The target, a bacterial PXPV repeat-containing protein: MKFIIPFLLAVLISGTCQADPPHLRDRQTGKYLGNLSANPYDPNSVSNPHGQYGSEYSQDSINNPHGQYGSRYSNDSVNNPHATNPPAIYDNNGYDTRYRY

The starting design, an 88-residue minibinder: DRRREAALREAESFERYFRARGSPSPSMRELLQILKLLRLELRQPSVSPRTIFRIAAEVLDEVPPDPEDREDMEDVKEFFRYMERRLQ

Predicted complex (target, then binder):
Amino acid sequence: MKFIIPFLLAVLISGTCQADPPHLRDRQTGKYLGNLSANPYDPNSVSNPHGQYGSEYSQDSINNPHGQYGSRYSNDSVNNPHATNPPAIYDNNGYDTRYRY
Amino acid sequence: DRRREAALREAESFERYFRARGSPSPSMRELLQILKLLRLELRQPSVSPRTIFRIAAEVLDEVPPDPEDREDMEDVKEFFRYMERRLQ
């Protein structure tokens, strides 16, 4: 029992070596906008049509044509060709690709 | 950077080609979304093209291809991997 706790803590500390899936964030606020995953059953995927980040009805979804992240008129949207703050892609470990290079 | 602009133009060419086919399959919808996100990132002046193409290839590797799209998806994956190597 006592040795299990140190092992679990070491695994949690070593979590920085695990690759996080690629995902989207609002660069200005840091808001998580879902995983770039084709799995439609992943609750966090932008490709899940029933999920918070993939539904056409969710305010957090890039697929909502009336939402902040999916409207053709929003400065934060993937569908506005003139957006100055579209969702940003983050790679492994959650680093913003724009700051790394 | 001329290589970055050439890479963006080639990626946009893939996007236009696949979008013009209409009525996309599920795997083609995912490919088109990846290409759109890649285009938006490559337009940003501070973004590393190498890193974006690496991520795009990784995401596309997780997409189960519909049988009719398998070759097209492999062609795009090869393009992403090629650009990752070339833009180092």

The target site combines strand residues L24, A88, I89 and Y90 with loop residues including P22, R27, L36, I62, V78 and D91. The binder meets it mainly through helices 2 and 3. All structures and outcomes here are computed, and none is measured. Each step edits the binder and is compared with the reference, the best design so far.

## Step 1: E41D

On helix 2, E41 rests against target I89 and hydrogen-bonds to its backbone. What does shortening it with E41D do?

The edit is predicted to be deleterious. No reliable pose emerges, leaving the cause unclear.

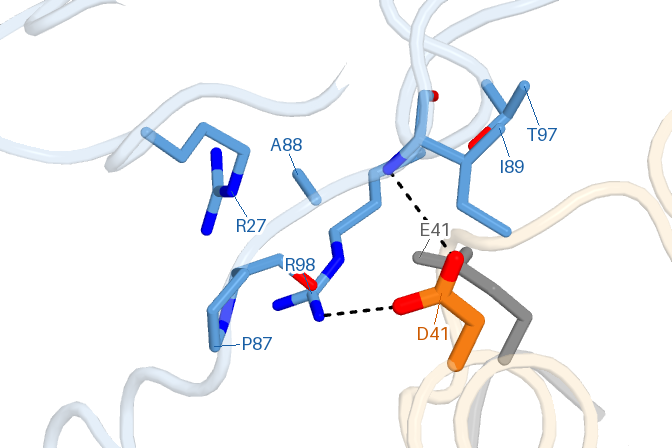
E41D near target R27 and I89, with the old side chain gray, the new one orange and target residues blue. These views use one predicted model apiece and draw its polar contacts as dashes; the text counts only contacts that most of the models share.

## Step 2: T51R

T51, on helix 3, makes no lasting target contact. How does T51R fare?

It is predicted to stabilize the complex and joins the reference. R51 forms a salt bridge with target D91, suggesting that its added reach and positive charge help.

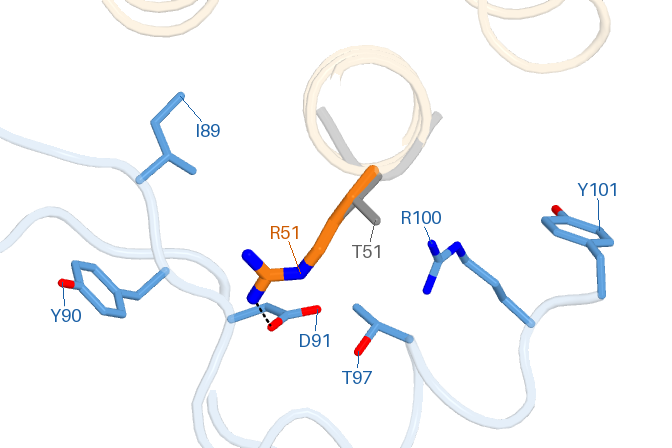
T51R near target D91 and T97.

## Step 3: L37W+R54Y

L37 on helix 2 touches target L24, while R54 on helix 3 pairs with target D91. What follows from L37W+R54Y?

Strong destabilization is predicted, with no dependable pose. Crowding at 37 or lost charge at 54 could be responsible.

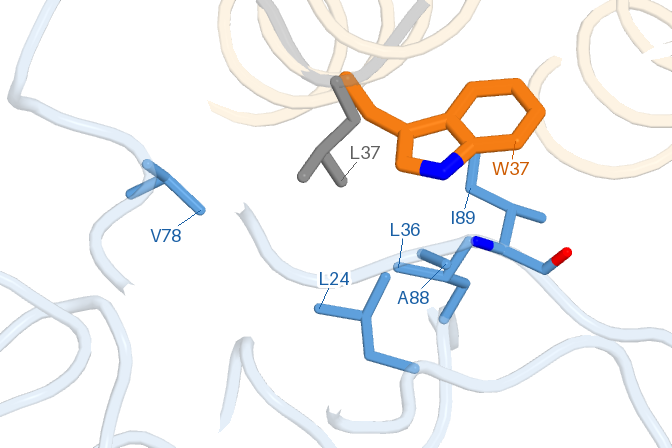
L37W laid onto the earlier pose, near target L24, L36 and V78.

## Step 4: L37Y

What if L37Y alone replaces the leucine lying against target L24?

This is predicted to be strongly deleterious. The binder's placement is uncertain, but tyrosine may be too bulky or polar for this hydrophobic patch.

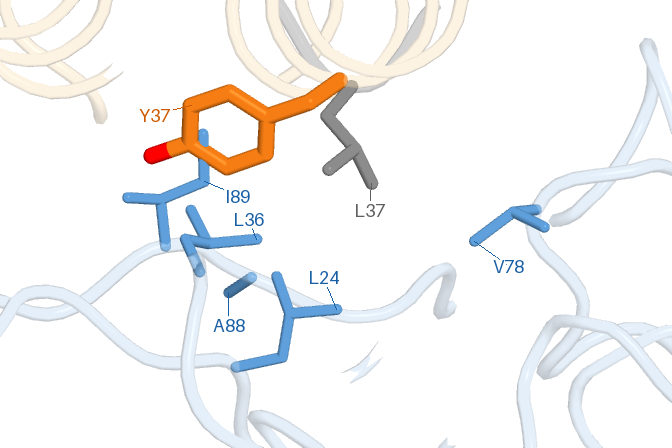
L37Y laid onto the earlier pose, near target L24 and V78.

## Step 5: E41D

With R51 present, E41 forms a salt bridge with target R27, touches A88 and I89, and hydrogen-bonds to the I89 backbone. What does E41D do here?

It is predicted to stabilize the complex greatly and is carried forward. D41 keeps those contacts, while binder L37 gains packing against target I89 and R51 bonds to that residue's backbone. The shorter acid may let the helices settle closer. Given step 1, the benefit appears to depend on R51.

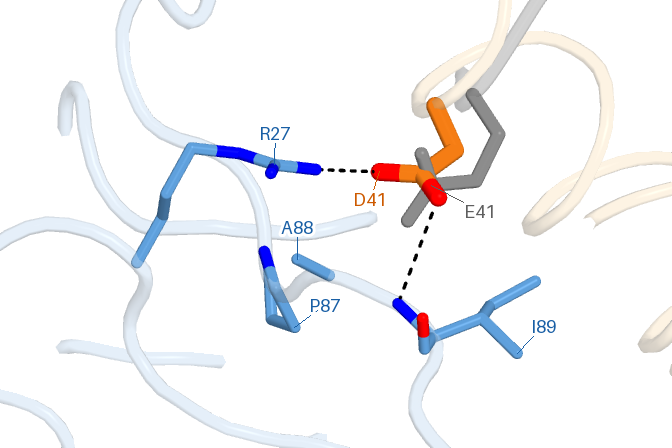
E41D beside target R27, A88 and I89.

## Step 6: L37Y+V63I

L37 now touches target L24, V78 and I89, and binder loop residue V63 touches target A38. How does L37Y+V63I compare?

The pair is predicted to destabilize the complex sharply and yields no trustworthy pose. Step 4 casts suspicion on tyrosine, but V63I's own effect is unknown.

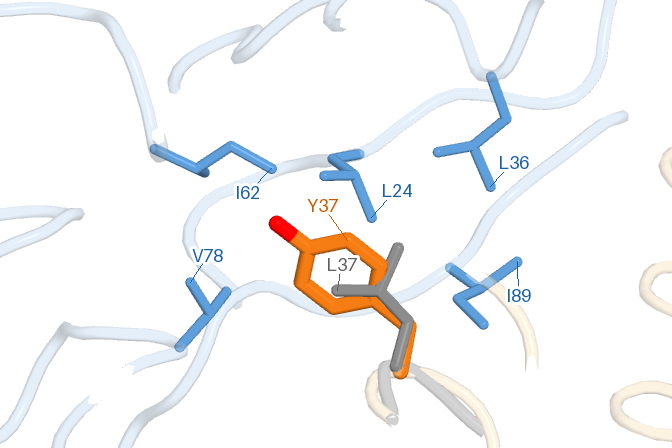
L37Y laid onto the earlier pose, near target L24, V78 and I89.

## Step 7: L37Y

With V63 left intact, what does L37Y do at the contact with target L24, V78 and I89?

The prediction is again strongly deleterious, without a settled pose. Tyrosine alone suffices for a large penalty, plausibly through crowding.

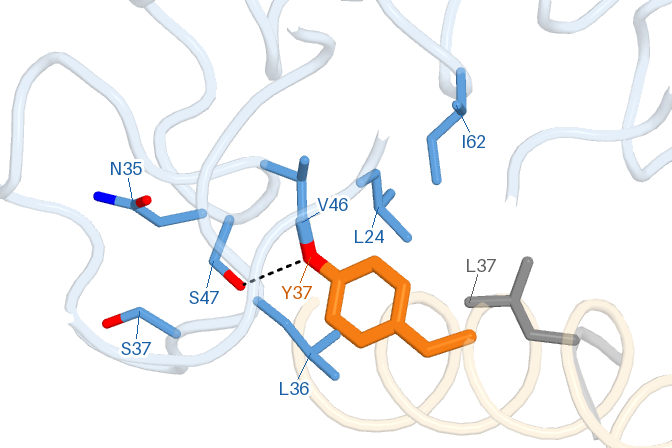
L37Y near target L24, L36 and I62.

## Step 8: E62Q

E62, on helix 3, has no consistent target partner. What happens when E62Q removes its charge?

The edit is predicted to destabilize the complex. Q62 only grazes target A38, while binder D41 loses target A88 and R51 loses its bond to the I89 backbone. The cost seems indirect.

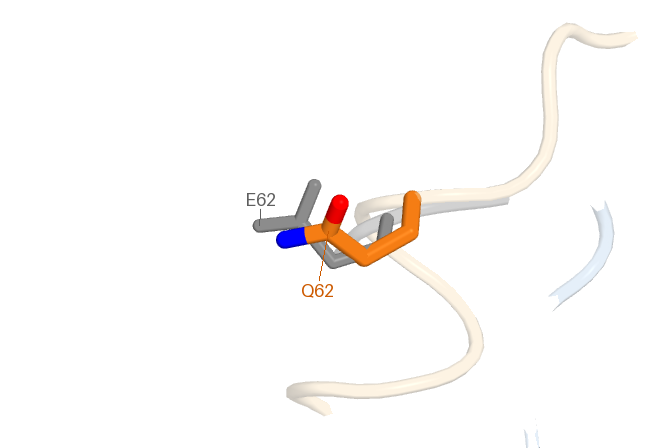
E62Q, with no target residue close enough to draw.

## Step 9: I55G+R85E

I55 on helix 3 nestles against target P22, I89, Y90 and D91; R85 on helix 4 has no regular contact. What comes of I55G+R85E?

Together they are predicted to be strongly deleterious. The binder shifts, G55 merely brushes target T97 and Y101, and D41 leaves target A88 and I89. Lost isoleucine packing is the likelier cause, though neither edit is isolated.

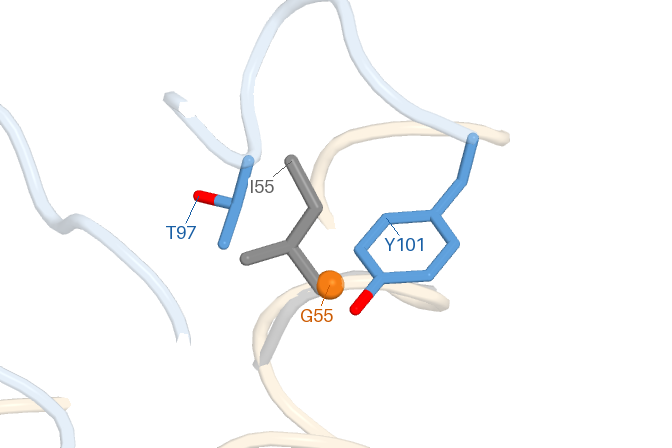
I55G near target T97 and Y101, with the old binder laid onto the new pose.

## Step 10: E58R

E58, on helix 3, sits near the similarly charged target D91. What does reversing its charge with E58R do?

Marked destabilization is predicted. R58 touches target P22 and pairs with D91, but the pose moves: binder R54 loses its own bridge to D91, and L37 loses target I89. The arginines may compete for one acid.

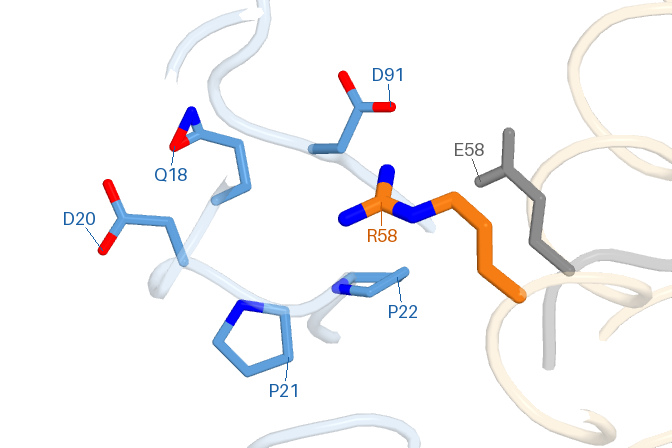
E58R near target P22 and D91.

## Step 11: L40G

L40, on helix 2, lies against target V78 and P86. How does removing its side chain with L40G play out?

It is predicted to be strongly deleterious. G40 scarcely reaches P86, and the binder shifts. Lost packing and glycine's flexibility could both contribute.

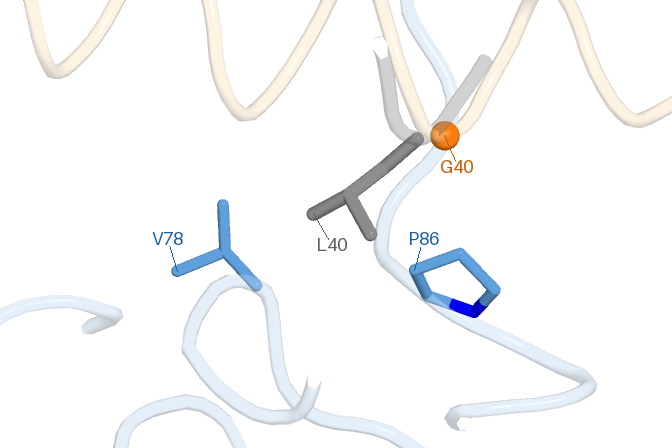
L40G beside target V78 and P86.

## Step 12: R51Y

R51 hydrogen-bonds to the backbone of target I89. What is the effect of R51Y?

The complex is predicted to be greatly destabilized, and no pose is reliable. Like threonine, tyrosine lacks the positive charge that probably suits nearby target D91.

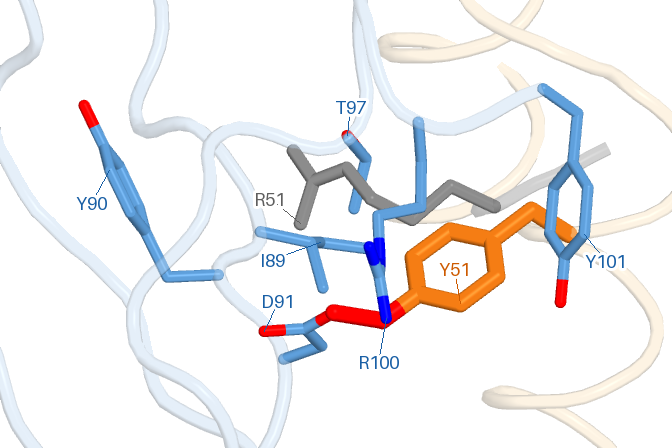
R51Y near target I89 and D91.

## Step 13: I55S

I55 contacts target P22, I89, Y90 and D91. What does I55S do?

The small polar replacement is predicted to be highly deleterious. No clear pose results, but serine probably cannot cover this largely nonpolar surface.

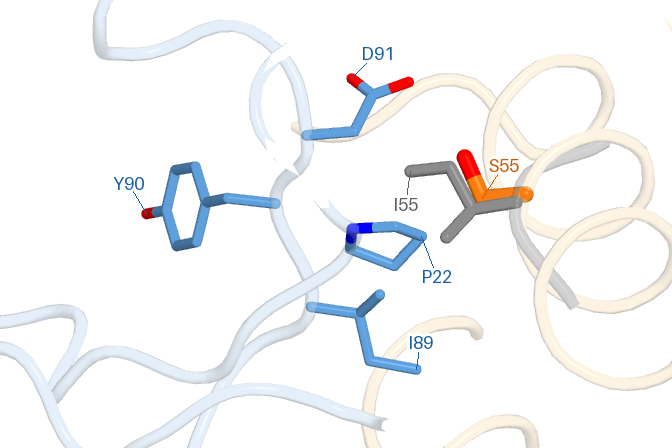
I55S laid onto the earlier pose, near target P22, I89, Y90 and D91.

## Step 14: Q33V

Q33, on helix 2, skims target V46, S47, I62 and N63. How does the hydrophobic edit Q33V fare?

It is predicted to destabilize the complex. V33 packs against V46 and I62, but the binder moves and D41 loses its links to target R27, A88 and the I89 backbone. Short, branched valine may make its contacts at their expense.

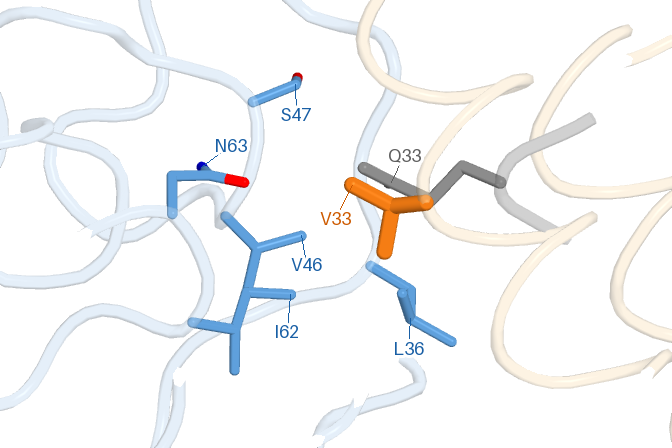
Q33V near target V46 and I62.

## Step 15: E30R+I55L

E30 on helix 2 touches target A38 and hydrogen-bonds to S47; I55 covers target P22, I89, Y90 and D91. What follows from E30R+I55L?

A deleterious effect is predicted. In a shifted pose, R30 meets target P40 and S47 without the hydrogen bond, and L55 retains only P22. Either loss could matter.

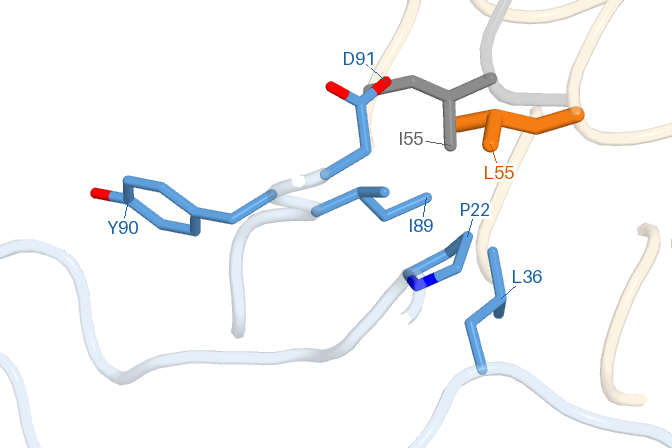
I55L near target P22 and I89.

## Step 16: Q33L+L40G

Q33 lightly contacts target V46, S47, I62 and N63, while L40 rests on target V78 and P86. What does Q33L+L40G do?

The pair is predicted to be beneficial, and both edits enter the reference. L33 packs against target L36 and I62, while G40 hardly touches P86. Binder L37 gains target P87, and R39 gains P81. Since L40G alone is predicted to be deleterious, Q33L probably supplies the gain, reaching L36 where valine does not. Whether it needs G40 is untested.

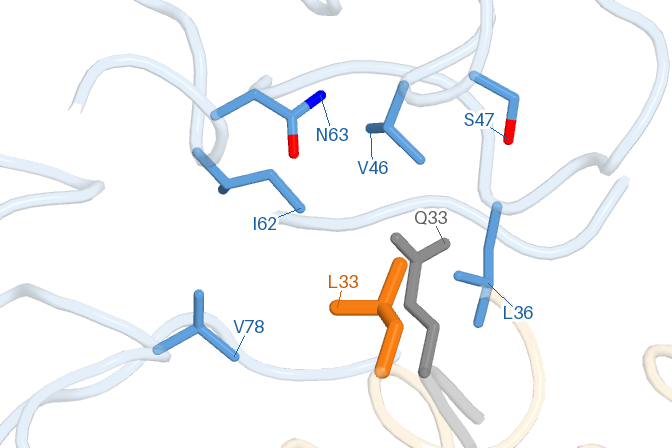
Q33L near target L36 and I62.

## Step 17: L37Y

L37 now sits among target L24, L36, V78, P87 and I89. How does L37Y fare alongside L33 and G40?

Severe destabilization is predicted. Y37 trades target L36 for I62 and the pose shifts, costing binder L33 its I62 contact and D41 its bond to the I89 backbone. The ring seems to displace its neighbours.

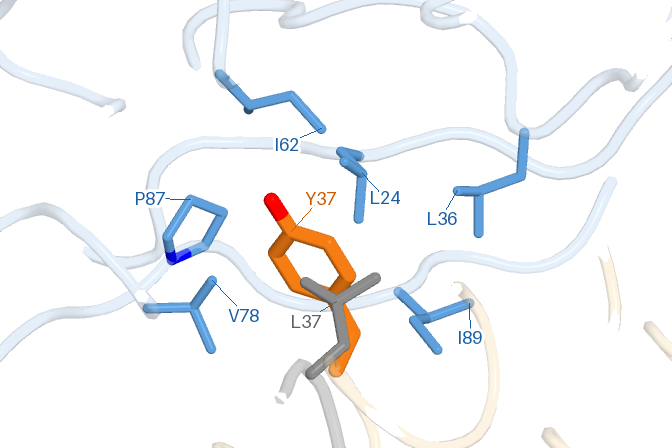
L37Y among target L24, L36, I62 and I89.

## Step 18: V59A

V59, on helix 3, touches target P22 and L36. What does trimming it with V59A do?

The edit is predicted to be strongly deleterious. A59 keeps both partners, though binder R39 loses target P81. The contacts hardly explain so large an effect; alanine may fill the space less fully.

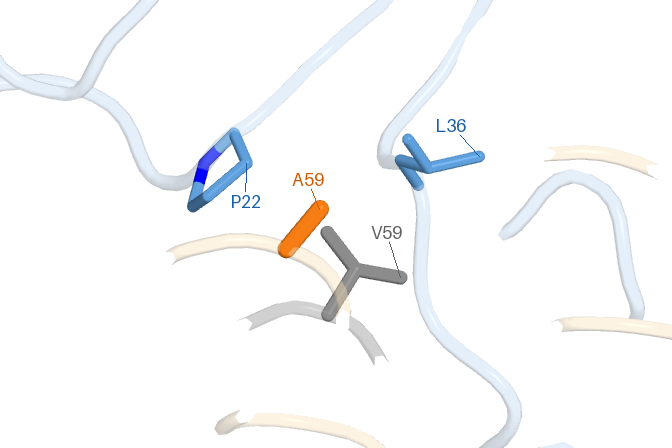
V59A beside target P22 and L36.

## What this target wants

The best design carries Q33L+L40G+E41D+T51R and is predicted to form a much more stable complex than the start.

Its sequence: DRRREAALREAESFERYFRARGSPSPSMRELLLILKLLRGDLRQPSVSPRRIFRIAAEVLDEVPPDPEDREDMEDVKEFFRYMERRLQ

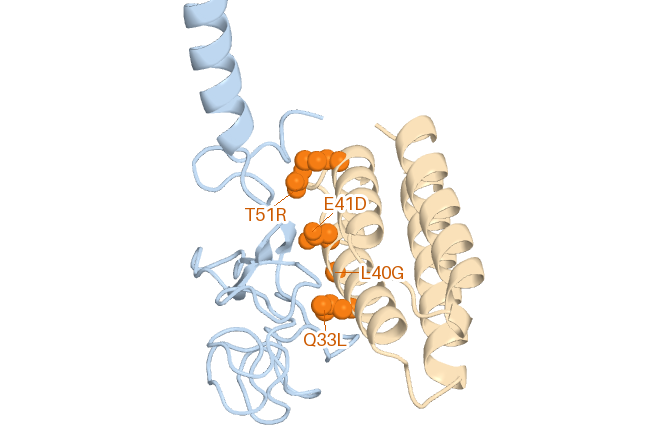
The final complex, with the target pale blue, the binder pale orange and changed side chains as orange spheres.

The predictions favor an aliphatic core on the binder: L33 against target L36 and I62, L37 among L24, V78 and I89, and I55 and V59 over P22. Around it they favor complementary charges, with binder R51 and R54 at target D91 and, once R51 is present, the short acid D41 at target R27 and the I89 backbone.

They disfavor aromatics at binder positions 37 and 51, small residues at 55 and 59, valine at 33, arginine at 58, glutamine at 62, and glycine at 40 without L33. A new contact can be outweighed when it comes with a shift that disrupts the rest of the interface.